Binder variants against a Moraxella PilT domain-containing protein

A tyrosine in a loop, just after a glycine and a proline, is the landmark of this site on the PilT domain-containing protein from Moraxella. Around it lie helices and a set of strands. All structures and outcomes here are computed, and nothing has been measured at the bench.

Target sequence, possibly one domain of the protein: MRTRWFGSGHSKIVCQKIALQTIIGPYNQIFVSPINLWEMSIKYHKGKWDETKLVIRDFEKLVQVNEFEVMPIKLQHARLAGQFQESHADPFDRMLVAQAMSENLTLISKDSKLTKFNINLLW

Starting minibinder, 65 residues: SLKERYMKKLGLTEEEFENLFKLREERIEILKKNGKIPYFIISSDISDIMMLLYILYKEREKEKQ

The predicted pose of the binder on its target:
Amino acid sequence: MRTRWFGSGHSKIVCQKIALQTIIGPYNQIFVSPINLWEMSIKYHKGKWDETKLVIRDFEKLVQVNEFEVMPIKLQHARLAGQFQESHADPFDRMLVAQAMSENLTLISKDSKLTKFNINLLW
Amino acid sequence: SLKERYMKKLGLTEEEFENLFKLREERIEILKKNGKIPYFIISSDISDIMMLLYILYKEREKEKQ
Repeated sequence: MRTRWFGSGHSKIVCQKIALQTIIGPYNQIFVSPINLWEMSIKYHKGKWDETKLVIRDFEKLVQVNEFEVMPIKLQHARLAGQFQESHADPFDRMLVAQAMSENLTLISKDSKLTKFNINLLW
Repeated sequence: SLKERYMKKLGLTEEEFENLFKLREERIEILKKNGKIPYFIISSDISDIMMLLYILYKEREKEKQ
């Protein structure tokens, strides 16, 4: 049973739906990263998920039709991601944190441990 | 179907799915005129969200014929 803090234990589902509304809603500029595509491509290459190939194949179209923008990876992002003292091992997370920090963006992530990097986190 | 599978995976009722569809349609219209808005970047765990966006886009395509 989920926690009763929100009544019938819907706290996990409600947080995910808030992130969905933020991404899909009309008033927010949403960036995606080449890191997002890279991680999805690695997971698909390992044969874990057939539906992901649709997103990978058509990624640029999906960015366009949803009015998202791509945040390119800059040298400063790579430098910063490599220099964090925090011991978080996931290199994809470190790069996304570096992009969010350098570009003053809010990171949308279910991983609350990323708040240790002094970024704004939404979930 | 793909729609039904991801609605279940994301915990969405049919009503909530329809509301997200309407939100997406509104987003596309408003961002043509947008001004100053908050900026976000999506986490590394993006795949389910992008699949939902793909599904919502295909639903729009069905309405256009």

The binder has three helices and one strand. The strand, from Pro38 to Ile42, pairs with target strands on both sides. The second helix lies along the target loop carrying Pro26 and Tyr27, and the third meets the target's helices. Each variant is made from the best design so far, the incumbent, and compared with it. Replacements always refer to binder residues.

Ser43Thr with Asp48Glu scores level with the starting design, which remains the incumbent. Just past the strand, Thr43 keeps the backbone pairing with target Ile108, loses a hydrogen bond to Asn36 and adds packing on Leu96 and Leu107. Neither acid at binder position 48 makes steady contact with the target.

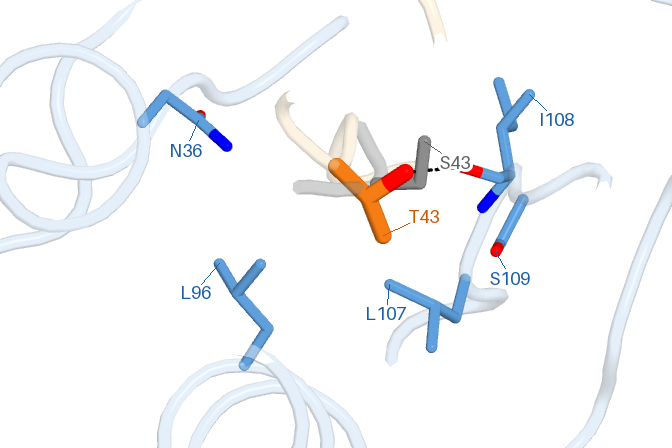
Ser43Thr beside target Asn36, Leu96, Leu107, Ile108 and Ser109, with the old side chain gray, the new one orange and target residues blue. Here and below, any dashes link polar atoms that lie close in one sampled model; the text goes by what most predictions agree on, which may be fewer bonds.

Gly11Asp makes no appreciable difference in silico and is not kept. In the loop after the first helix, the aspartate adds packing on target Ile13. The hydrogen bond to target Lys17 comes from the backbone, which either residue can supply.

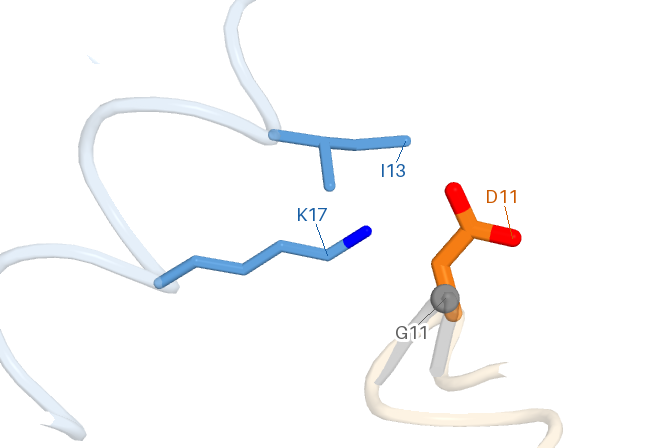
Gly11Asp near target Ile13 and Lys17.

Glu26Trp with Ile30Tyr is predicted to bind about as well as the incumbent and is set aside. On the second helix, Trp26 extends its contact from target Pro26 to Tyr27, while Tyr30 keeps Tyr27 but leaves Pro26. The larger rings seem only to redistribute packing over the same loop.

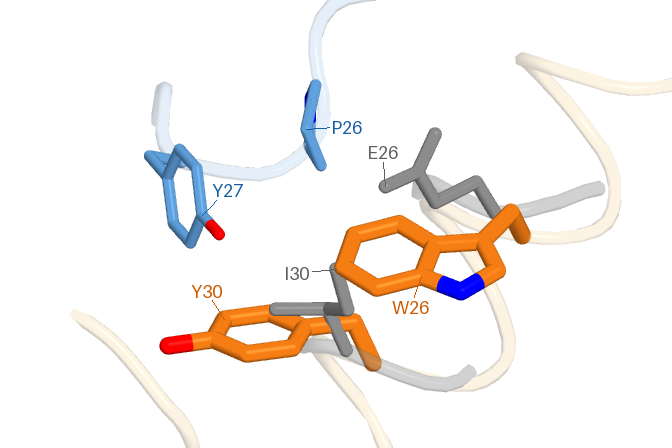
Ile30Tyr and Glu26Trp against target Pro26 and Tyr27.

Arg5Lys with Lys36Gly outperforms the starting design in silico and becomes the incumbent. Lys5, in the first helix, preserves the salt bridge to target Glu51 and also packs on it. Lys36 had no steady partner, and Gly36 only grazes target Tyr27 and Gln29. Glycine may ease the turn into the strand, but the effects of the two replacements cannot be separated.

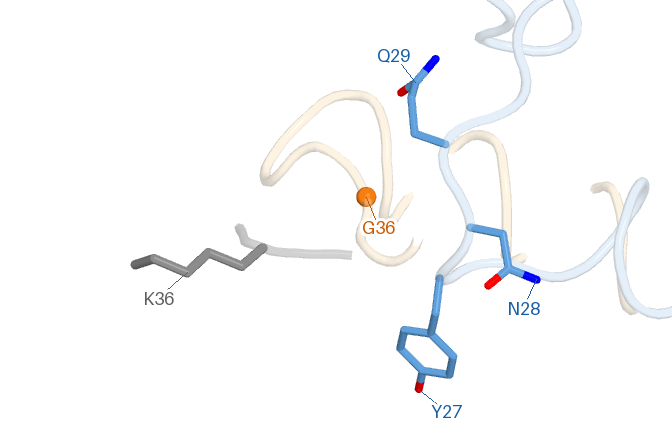
Lys36Gly near target Tyr27, Asn28 and Gln29, with the old binder laid onto the new pose.

Ser44Ala scores above the incumbent and is carried forward. In the loop after the strand, serine packed on target Glu39 and hydrogen bonded to it, whereas alanine merely brushes Asn36, Glu39, Phe92, Asp93 and Leu96. The contacts do not explain the gain, though they suggest that the hydroxyl is dispensable.

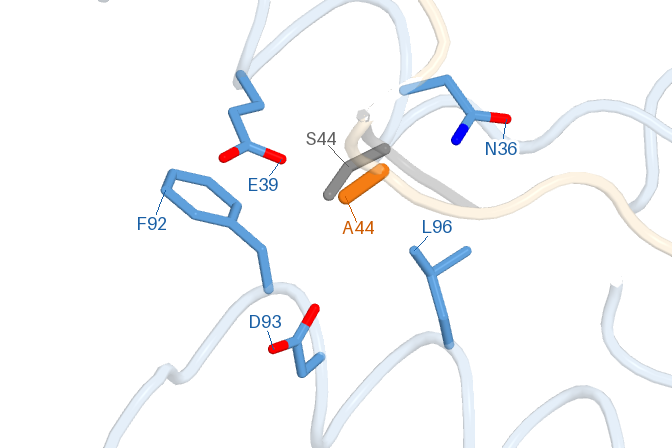
Ser44Ala among target Asn36, Glu39, Phe92, Asp93 and Leu96.

With Leu31Met and Leu53Phe, the design is predicted to bind better, and both are kept. Met31, on the second helix, retains target Glu67 and trades Pro26 for Asn28 and Gln29. Phe53, on the third, adds target Ile23 to the leucine's contacts with Ile24, Asn66 and Phe68. Either the flexible methionine or the broader ring could be fitting this surface more closely.

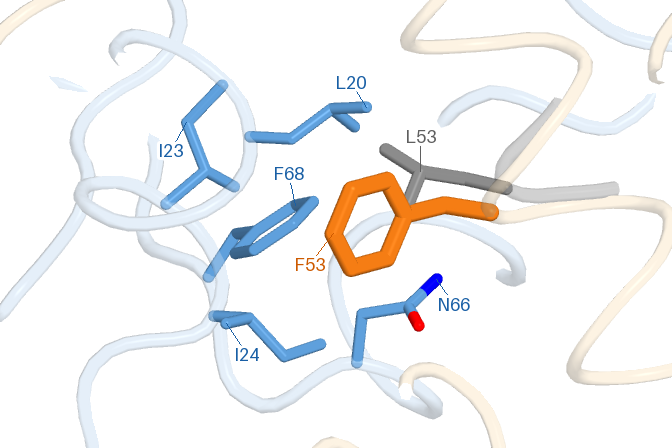
Leu53Phe among target Leu20, Ile23, Ile24, Asn66 and Phe68.

Pro38Arg outperforms the incumbent in silico and takes its place. At the start of the strand, proline packed on target Phe31. Arginine pairs backbone to backbone with target Tyr27 and Gln29, and also hydrogen bonds to Asn28 and the backbone of Pro26. Proline has no amide hydrogen to donate, so replacing it plausibly lets the strand pairing extend.

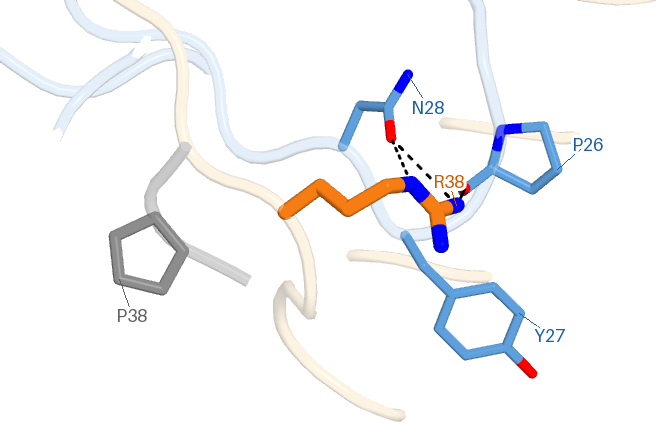
Pro38Arg beside target Pro26, Tyr27 and Asn28, with the old binder laid onto the new pose.

Met50Phe leaves predicted binding essentially unchanged, so methionine stays. This third-helix position keeps target Phe59 and exchanges Val55 for Val32 and Met40, while binder Met51 and Tyr54 lose some packing. The hydrophobic patch appears to accept either side chain.

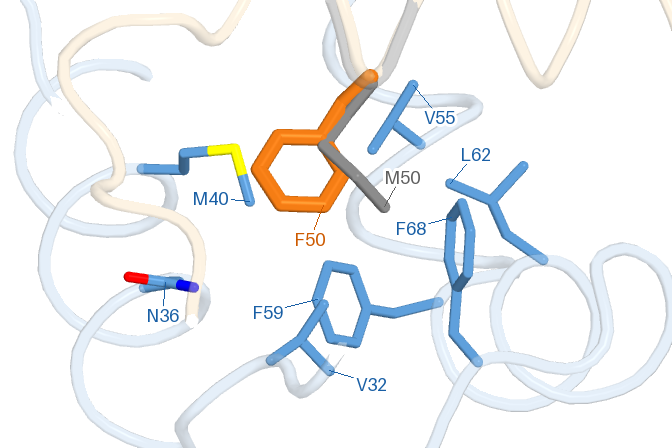
Met50Phe among target Val32, Met40, Val55 and Phe59.

Arg38Lys scores on a par with the incumbent, which keeps its arginine. Lysine loses the hydrogen bonds to target Pro26 and Asn28 but retains the backbone pairing with Tyr27 and Gln29. This supports the inference that the main chain matters more here than arginine's guanidinium group.

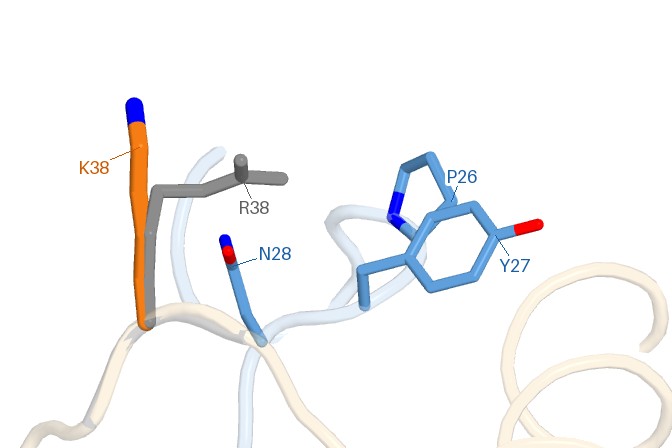
Arg38Lys beside target Pro26, Tyr27 and Asn28.

Ala44His ties in silico and is not adopted. Where alanine made only glancing contacts, histidine packs on target Glu39, Phe92 and Leu96 and hydrogen bonds to Asp93. There is evidently room for a ring, but the cost of stripping water from polar groups may offset the new contacts.

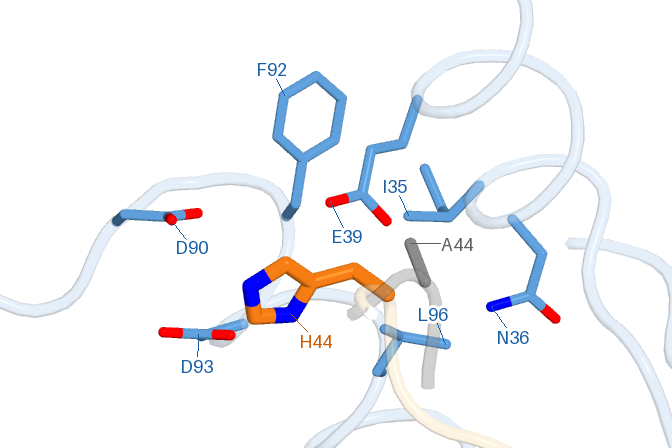
Ala44His among target Glu39, Phe92, Asp93 and Leu96.

Ile46Gln, Ser47Lys and Phe53Ala together score above the incumbent, and all three go forward. In the loop before the third helix, Ile46 had no steady contact, but Gln46 packs on target Ile23, Ile108 and Trp123. Lys47 leaves target Met40 to lie along Trp49 and Thr52 and form a salt bridge with Glu51, an acid that binder Lys9 now engages in place of Lys5. Ala53 retains only target Phe68. The new packing and charge pairing may outweigh the lost ring, although no single replacement can be credited.

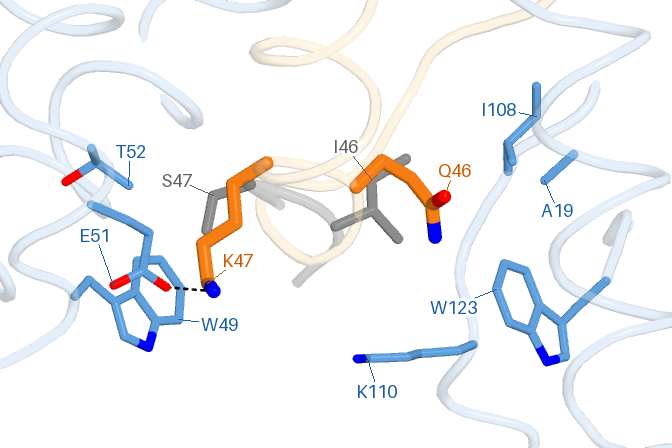
Ile46Gln and Ser47Lys near target Trp49, Glu51, Thr52, Ile108 and Trp123.

Met31Ile with Arg38Pro is predicted to bind far worse and is discarded. The branched Ile31 gains target Pro26 but no longer reaches Asn28 or Gln29. Pro38 keeps the backbone pairing with target Gln29 and loses that with Tyr27. The drop fits the earlier gain on removing this proline, though the isoleucine may contribute too.

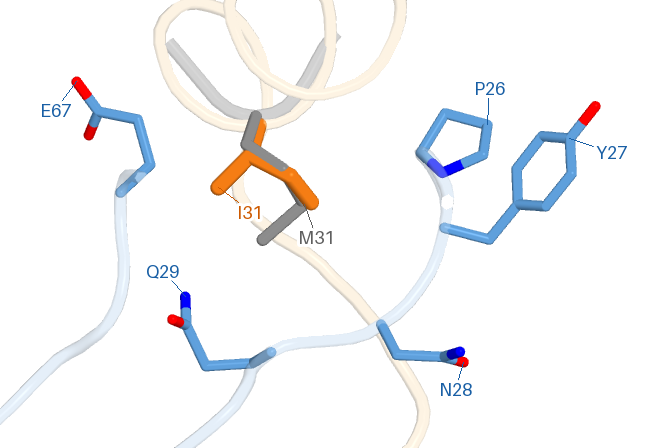
Met31Ile near target Pro26, Tyr27, Asn28, Gln29 and Glu67.

Tyr6Arg underperforms by a wide margin in silico, and the incumbent stands. The first-helix tyrosine only skimmed target Glu51, and arginine finds no steady partner. Elsewhere, binder Leu10 loses packing on target Gln16, and binder Leu23 on Gln21 and Gly25. Direct contacts hardly account for so large a fall; the tyrosine may help hold the binder's own helices in position.

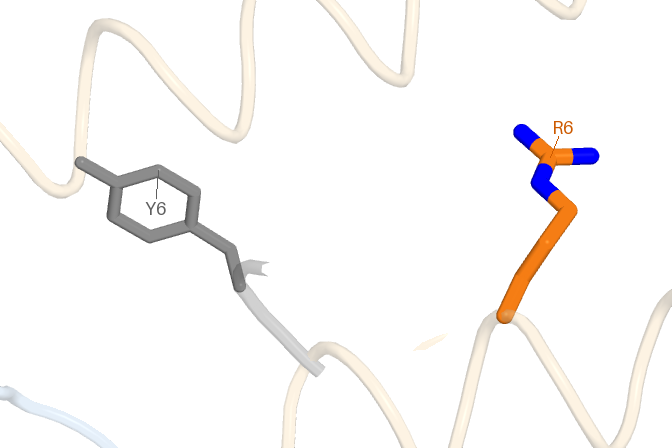
Tyr6Arg with the old binder laid onto the new pose and no target residue close enough to be drawn.

Tyr39His with Ser43Val scores far below the incumbent and is dropped. Tyr39, in the strand, packed on target Gln29 and paired with the backbone of Thr106; His39 pairs with Tyr27 and Gln29 instead. Val43 loses the serine's backbone pairing with target Ile108 and its packing on Ser109. The strand seems to shift and loosen from one of its neighbours. Threonine, similar in shape to valine, was tolerated at 43, so the missing hydroxyl may matter, but the histidine could equally be responsible.

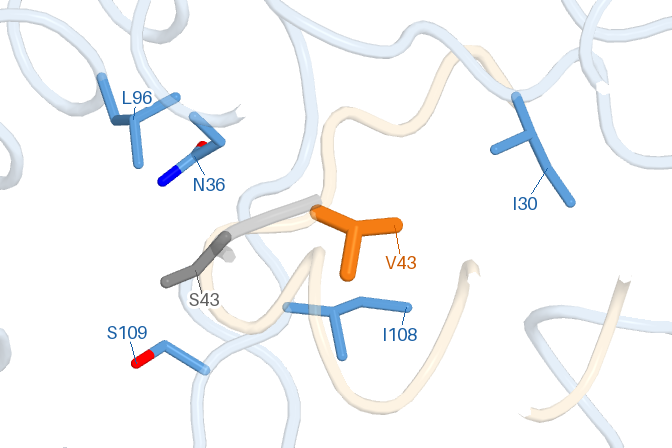
Ser43Val among target Ile30, Asn36, Leu96, Ile108 and Ser109.

For Leu23Thr with Lys47Trp, predicted binding is much worse, and neither is retained. On the second helix, Leu23 covered target Gln21, Ile24, Gly25 and Pro26, while the shorter, polar threonine holds none of them steadily. Binder Arg24 also loses its hydrogen bonds to target Val65 and Asn66. Trp47 still packs around target Trp49 and Thr52 but cannot form the salt bridge with Glu51. Lost packing, lost charge pairing or both could be the cause.

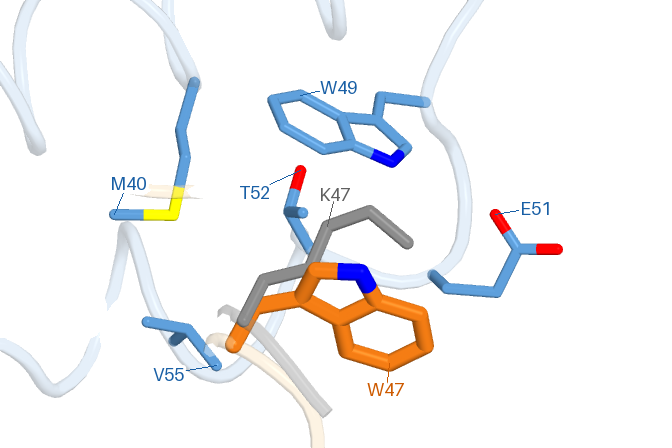
Lys47Trp near target Met40, Trp49, Glu51, Thr52 and Val55.

Ile42Trp with Tyr57Trp scores below the incumbent and is not taken up. At the end of the strand, Trp42 keeps its backbone hydrogen bonds and reaches target Ile30 and Phe68, but leaves Ile108. Binder Gln46 loses target Ile23 and Ile108 as well. On the third helix, Trp57 adds target Asp58 and Leu62 to Lys61 and Val65. Crowding by the indole at 42 is a plausible cause, though it is not tested alone.

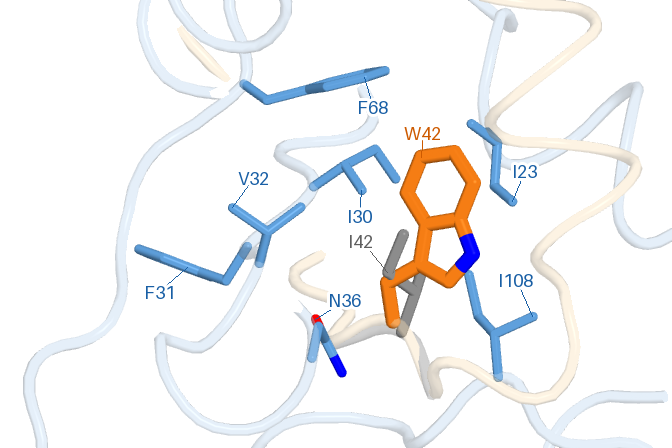
Ile42Trp among target Ile23, Ile30, Val32, Phe68 and Ile108.

The best design overall is the variant that introduced Gln46, Lys47 and Ala53. Relative to the start it carries Arg5Lys, Leu31Met, Lys36Gly, Pro38Arg, Ser44Ala, Ile46Gln, Ser47Lys and Leu53Ala. It is predicted to bind far better than the starting design, and its interface is modelled with confidence.

Final sequence: SLKEKYMKKLGLTEEEFENLFKLREERIEIMKKNGGIRYFIISADQKDIMMLAYILYKEREKEKQ

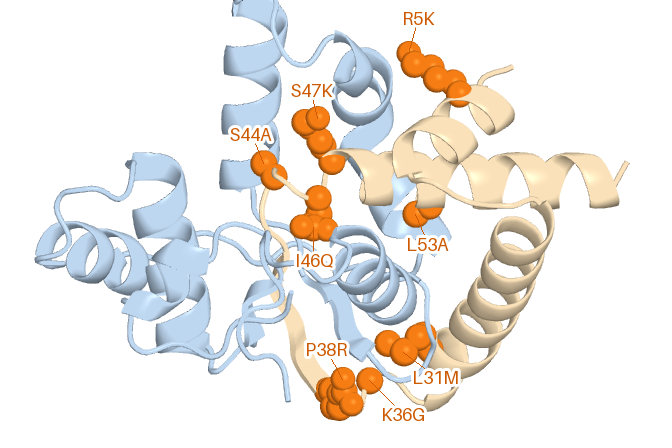
The final complex, with the target pale blue, the binder pale orange and side chains that differ from the start as orange spheres.

Against this target, the predictions favor a binder strand that pairs with target Tyr27, Gln29 and Phe31 on one side and Thr106 and Ile108 on the other. Binder position 38 suits arginine or lysine, with a free backbone amide. Hydrophobic Phe40, Ile41 and Ile42 supply the strand's packing, alongside Tyr39, followed by serine or threonine at 43 and alanine or histidine at 44.

Around the strand, the favored designs place Leu23 and Met31 by the target's Pro26 loop, with Arg24 and Arg27 hydrogen bonding around target Asn66. They have Gln46 against target Trp123, lysines within reach of target Glu51, and methionine or phenylalanine at 50 against target Phe59. The predictions argue against proline at 38 and against arginine in place of Tyr6. With less certainty, since these were tried in pairs, they also disfavor shortening Leu23, removing the charge at 47, putting histidine at 39 or valine at 43, and enlarging Ile42 to tryptophan.